# Substitutions in a minibinder against the Htaa protein

The target is the Htaa protein from Micrococcaceae.

Target sequence: MIKLRRAPGGADSLQWRIDASFDNYVRNQTGDGTVTVSGGASRDDDGYYHFPRLDTSSGGENVRFGGSVEFRAYMGVLSLRIADPSLHVSQDMVRMYIVDDAAPAGTRIELATAALDHGQVGLAILDLRLTERGSELFFGKYPAGAPLAPATVLLPAPAISMALTEGAH

Starting minibinder: MRFIRIPREEISEELLEEIARELGLDPDDMEIEIAFEEPGEEEGRPSHTFELRVNDREGRLIIYTDEDGRLDARVEEDE

Folding the sequences together gives this model.
């Protein structure tokens, strides 16, 4: 169920199933699959993960969330950690990044992108599409461009340009 | 076939030891790559076969359900 009009306890959170088919596959079809939620993330009764927002700075260009969802199966052969997602928001696009466990600290993977209506603020549903890098994390099961579950997020208003104010004196 | 590098610390110790033993490698010195394949069947039970590459050696990793209903693994070198 998509909670478009609700403000759950995590109204500032990223509300997201990640990918329902992959979640089900790991939990129910691998024989030993587990999904572990930690770092402040939670999973609700409808199967949505909630990643709490860490940062409410003005200008919605970089929206950061915390928490981790880790998928494991096949004795560790399948291991995917979706951790500390962040959104880089422009006028017509959102890019989602996650921690890159295979790289030096601070490195992030651009997991997916979503088109955004020009200037959209407030409650948004992001139609996330895997990047080339993101598709590699799903073990060959999804090609680049494949949809992930839609994510629900409250986009902050972009900063008002102070250049106009300064020029007007 | 697209191989994906799997960090050795993500693999269970049991499986890491099986790979090292079958290929005659030092478990502390393995770079493991896996390519996923479609599910299969062995002896009437579901199995999952993965293409396996370790330090330029190639083989297969077969994860299968044994007669007790437990998941187990074996490694077969391609040579």

All structures and outcomes here are computed rather than measured, with each effect coming from a comparison of predicted interfaces.

## Ile34Leu

Ile34Leu is predicted to be damaging relative to the starting design. Ile34, in the binder's first strand, rests against target Val77, and with leucine there the complex can no longer be modelled reliably. The two residues are equally large and hydrophobic, so shape is the likely issue: isoleucine branches at its beta carbon, which suits a strand and places its bulk closer to the backbone. Ile34 stays.

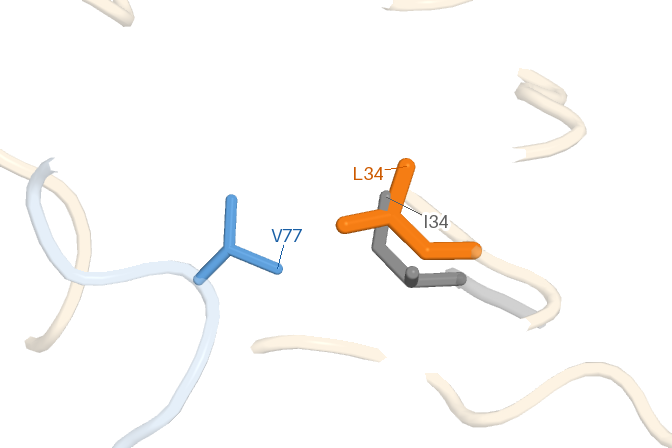
Ile34Leu beside target Val77, with the old side chain in gray, the new one in orange and target residues in blue. Throughout, dashed lines are the polar contacts of just the one model drawn; the description keeps to bonds found in a majority of the models.

## Leu15His

Leu15His is predicted to be severely damaging. Leu15 sits in the binder's first helix and makes a hydrophobic contact with target Met75, while the histidine variant has no dependable placement on the target. A flat, polar ring is plausibly a poor substitute for an aliphatic side chain next to methionine. Leucine is kept.

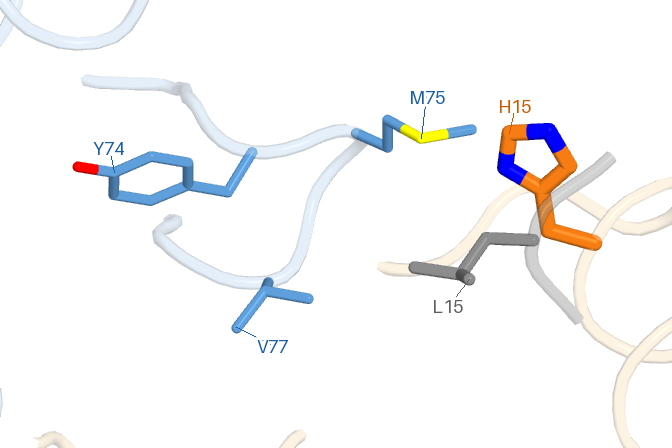
Leu15His, with the variant overlaid on the earlier design's pose, near target Tyr74, Met75 and Val77.

## Leu71Lys

Leu71Lys is predicted to be tolerated, with essentially no net change. Leu71, in the binder's fourth strand, lies against target Asp32. Lysine keeps that contact and also reaches target Gly31 and Met75, although no salt bridge with the aspartate appears.

Elsewhere, binder Ile63 gains contact with target Met75, but binder His48 loses its hydrogen bond to target Tyr74 and binder Phe50 parts from target Val77. These gains and losses may cancel out, and the substitution is not carried forward.

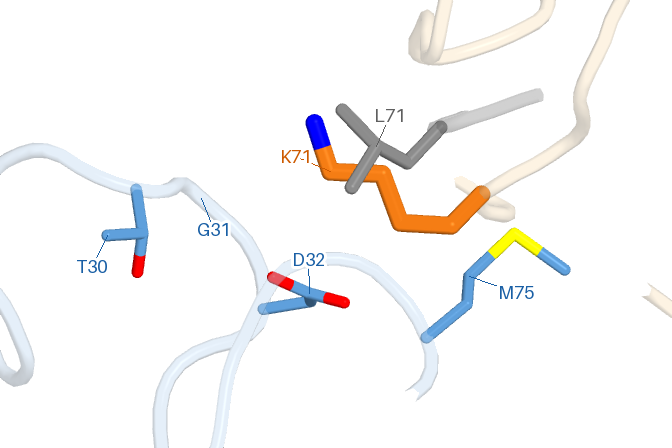
Leu71Lys with target Thr30, Gly31, Asp32 and Met75.

## Leu71Phe

At the same position, Leu71Phe is predicted to be damaging. Where leucine meets target Asp32, phenylalanine leaves the binding arrangement uncertain. A rigid aromatic ring may be hard to fit against this target loop, whereas a flexible lysine can bend aside. The starting design remains the best design so far.

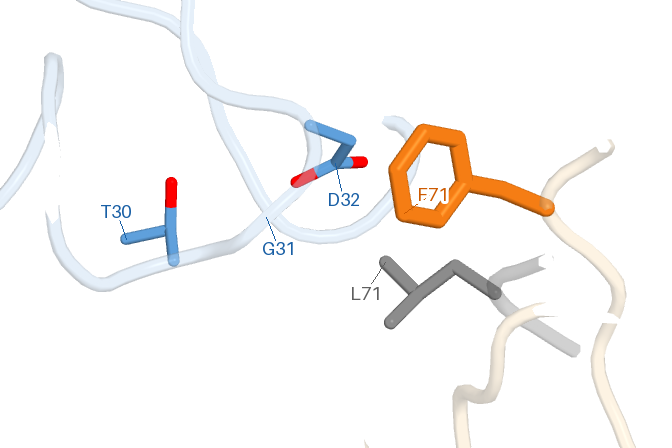
Leu71Phe next to target Thr30, Gly31 and Asp32.

## Glu10Asn

The prediction for Glu10Asn is advantageous. Glu10, in the loop before the binder's first helix, forms a salt bridge and a backbone hydrogen bond with target Arg72, and it touches and hydrogen-bonds to target Ser79. It also brings its negative charge close to target Glu70.

Asparagine retains the backbone hydrogen bond and the interactions with Ser79, while the salt bridge and the like-charge pairing both disappear. Relief from repulsion, perhaps helped by the shorter side chain, seems to outweigh the lost bridge. A salt bridge is therefore best judged together with the charges around it. This variant becomes the best design so far.

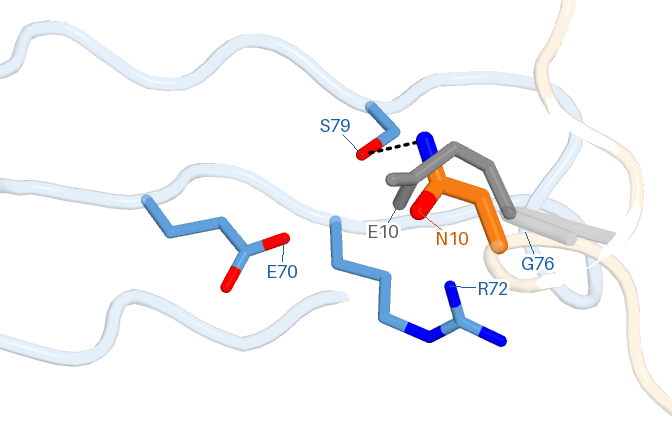
Glu10Asn among target Glu70, Arg72, Gly76 and Ser79.

## Phe50Ile

Phe50Ile is predicted to be damaging compared with the Asn10 design. From the binder's second strand, Phe50 presses against target Tyr74 and Val77, and no trustworthy complex emerges with isoleucine. Although hydrophobic and well suited to strands, isoleucine probably lacks the reach and broad face that the ring offers the tyrosine. Phe50 is retained.

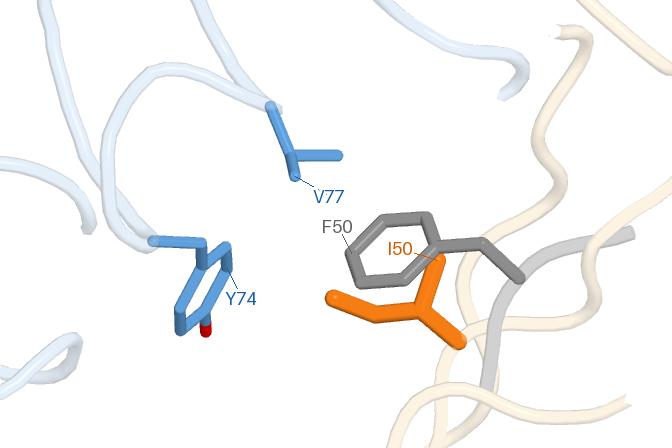
Phe50Ile facing target Tyr74 and Val77.

## Leu15Phe

For Leu15Phe, the predicted effect is strongly damaging. Leucine's contact with target Met75 gives way to a model in which the binder's position is unclear. Phenylalanine is thoroughly hydrophobic, so polarity cannot explain this result. Taken with histidine, it suggests that a ring fits this helix position poorly, and the substitution is dropped.

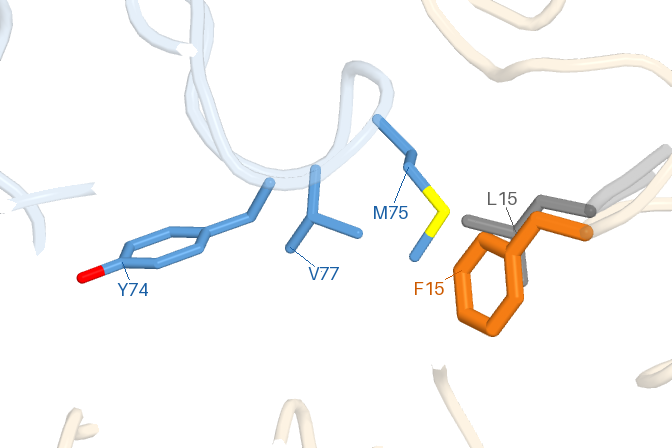
Leu15Phe near target Tyr74, Met75 and Val77.

## Phe50Leu

Phe50Leu is also predicted to be strongly damaging. The phenylalanine's contacts with target Tyr74 and Val77 have no counterpart to inspect, because the variant's docking is too uncertain. Both aliphatic replacements fare worse, which points to a need for the ring's size or aromatic character. The contacts do not explain why leucine costs more than isoleucine. Phe50 stays.

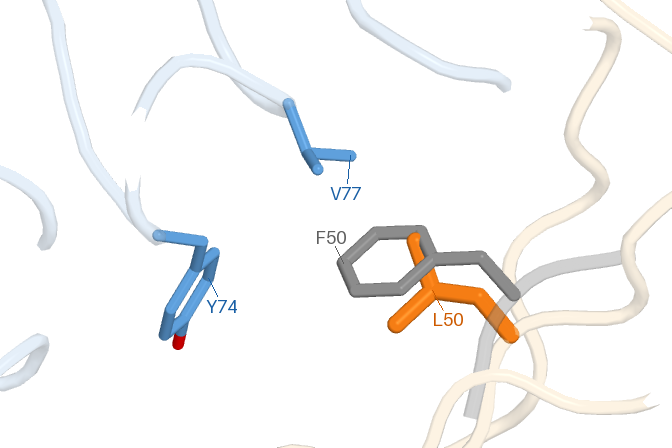
Phe50Leu alongside target Tyr74 and Val77.

## Leu15Ala + Leu61Glu

Together, Leu15Ala + Leu61Glu are predicted to be highly damaging. Beforehand, binder Leu15 contacts target Met75, and Leu61, in the binder's third strand, only grazes target Val77. Afterwards there is no reliable model of the complex.

Alanine removes most of a hydrophobic side chain, while glutamate puts a charge near a nonpolar target residue. Either could disturb the interface or the binder's own fold, so the blame cannot be assigned. Neither is kept.

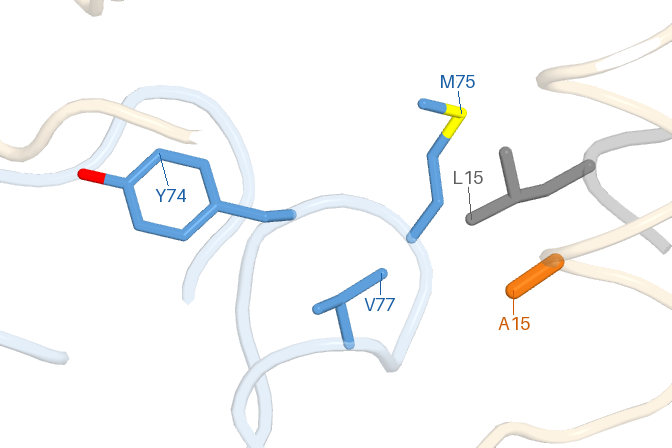
Leu15Ala from this pair, with target Tyr74, Met75 and Val77.

## Ile4Val + Ile11Thr

The combination Ile4Val + Ile11Thr is predicted to be damaging. Both positions lie in the binder's N-terminal loop. Ile4 leans on target Glu136 and Phe139, whereas the shorter valine only brushes Glu136. Ile11 lightly touches target Met75 and Gly76, and threonine makes similarly faint contact with target Arg72 and Gly76.

Binder Arg2 gains a salt bridge with target Glu132, evidently without making up the difference. Losing the hydrophobic contact with Phe139 is a plausible cause, though the threonine may contribute too. Both isoleucines remain.

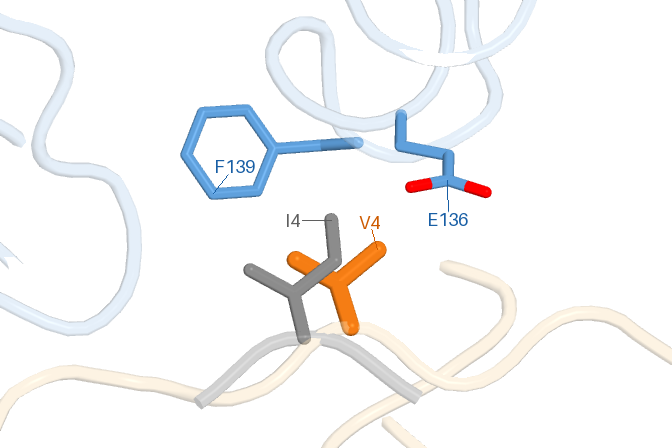
Ile4Val from this pair, with target Glu136 and Phe139.

## Leu71Ala

Leu71Ala is predicted to be advantageous. Alanine preserves leucine's contact with target Asp32 and adds one with target Met75, while binder Asn10 loses its hydrogen bond to target Ser79.

A smaller side chain may let the fourth strand settle closer to the target. That reading fits the whole series, in which rigid phenylalanine hurts, flexible lysine breaks even and alanine helps. Ala71 joins Asn10 in the best design so far.

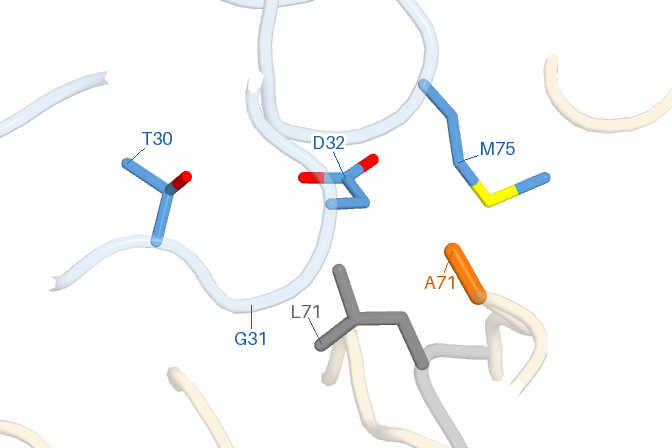
Leu71Ala with target Thr30, Gly31, Asp32 and Met75.

## Glu9Ser + Asp72Glu

As a pair, Glu9Ser + Asp72Glu are predicted to be advantageous. Binder loop position 9 has no consistent target contact with either side chain. Binder position 72, in the fourth strand, only skims target Met75 both before and after.

The contacts do not account for the gain. Removing a negative charge or using glutamate, which generally suits strands better than aspartate, might help indirectly, but neither substitution is tested alone. Both are carried forward.

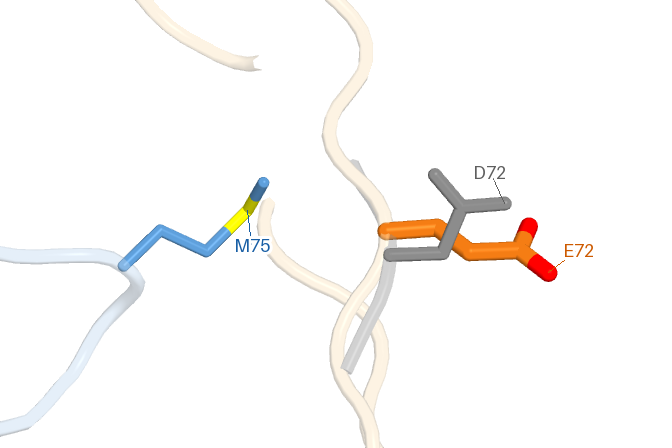
Asp72Glu from this pair, beside target Met75.

## Ile6Ala + Leu15Phe

Ile6Ala + Leu15Phe is predicted to be very damaging. In the best design so far, Ile6 in the binder's N-terminal loop contacts target Val77, and binder Leu15 contacts target Met75. The variant cannot be placed on the target with confidence.

Leu15Phe alone was already strongly damaging in an earlier background and could explain the whole result. Trimming Ile6 would be expected to remove hydrophobic contact, but its separate cost is unknown. Neither substitution is adopted.

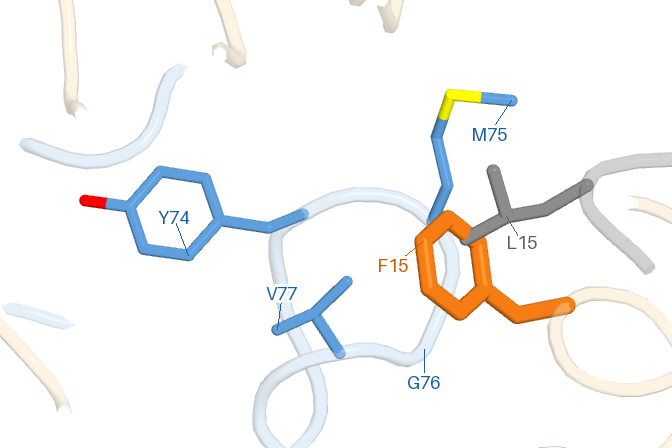
Leu15Phe from this pair, near target Tyr74, Met75, Gly76 and Val77.

## Met1Ile + Ala73Pro

With Met1Ile + Ala73Pro, the predicted effect is advantageous. The binder's first residue makes no persistent target contact as methionine or as isoleucine. Position 73, in the binder's fourth strand, sits against target Met75 as either alanine or proline.

Proline could offer the methionine more nonpolar surface and stiffen the local backbone. However, the contact partner is unchanged and the substitutions come together, so this remains a guess. Both enter the best design so far.

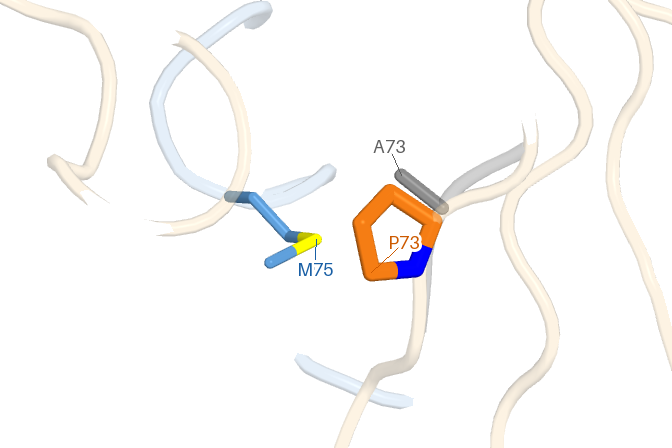
Ala73Pro from this pair, against target Met75.

## Ile4Thr + Asn10Asp

Ile4Thr + Asn10Asp is predicted to be damaging. Binder Ile4 contacts target Phe139, but threonine holds no lasting contact with the target, and binder Ile34 loses touch with Phe139 as well. At binder position 10, aspartate keeps asparagine's backbone hydrogen bond to target Arg72 and its contact with target Ser79.

The loss around Phe139 echoes the variant containing Ile4Val. Aspartate also restores a negative charge where removing one helped, although no close repulsion shows up here. The two effects cannot be separated, and neither substitution is kept.

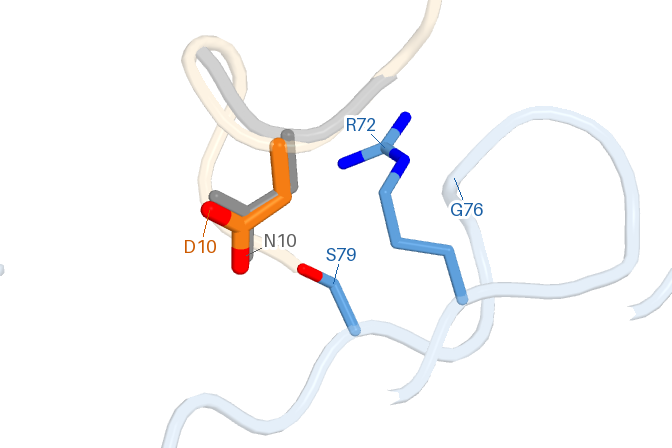
Asn10Asp from this pair, with target Arg72, Gly76 and Ser79.

## The resulting design

The best design overall carries Met1Ile + Glu9Ser + Glu10Asn + Leu71Ala + Asp72Glu + Ala73Pro. It is predicted to be a large improvement on the start, and its interface is modelled with confidence.

Final minibinder: IRFIRIPRSNISEELLEEIARELGLDPDDMEIEIAFEEPGEEEGRPSHTFELRVNDREGRLIIYTDEDGRAEPRVEEDE

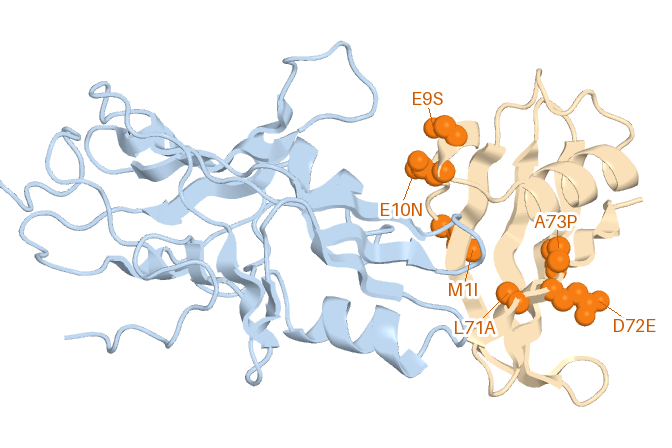
The whole final complex, with the target in pale blue, the binder in pale orange and the side chains that differ from the start as orange spheres.

## What this target wants from a binder

The predictions favor close, largely hydrophobic packing around the target loop carrying Tyr74, Met75 and Val77, together with nearby Phe139. Target Met75 is surrounded by binder Ser12, Glu14, Leu15, Ile63, Ala71 and Pro73, with Ser12 adding a backbone-to-backbone hydrogen bond. Target Tyr74 meets binder His48, Phe50 and Ile63. Binder Ile6 and Ile34 cover target Val77, while binder Ile4, Ile34 and Phe50 cover target Phe139.

Polar contacts complete the modelled interface. Binder His48 hydrogen-bonds to target Tyr74 and the backbone of target Gln29, and binder Glu37 hydrogen-bonds to target Tyr25 and forms a salt bridge with target Lys141. Neither binder position was varied, so their importance is untested.

On the binder, the predictions favor leucine at 15, isoleucine at 34, an aromatic phenylalanine at 50, a small side chain at 71 and a neutral asparagine at 10. Isoleucine at 4 also looks worth keeping, though that evidence comes only from paired substitutions, as does the support for Ile1, Ser9, Glu72 and Pro73.

They argue against rings at 15, a bulky aromatic at 71, aliphatic replacements at 50 and a negative charge close to target Glu70. Even a swap as conservative as isoleucine to leucine can be costly, which suggests that this target cares about side-chain shape as well as hydrophobicity.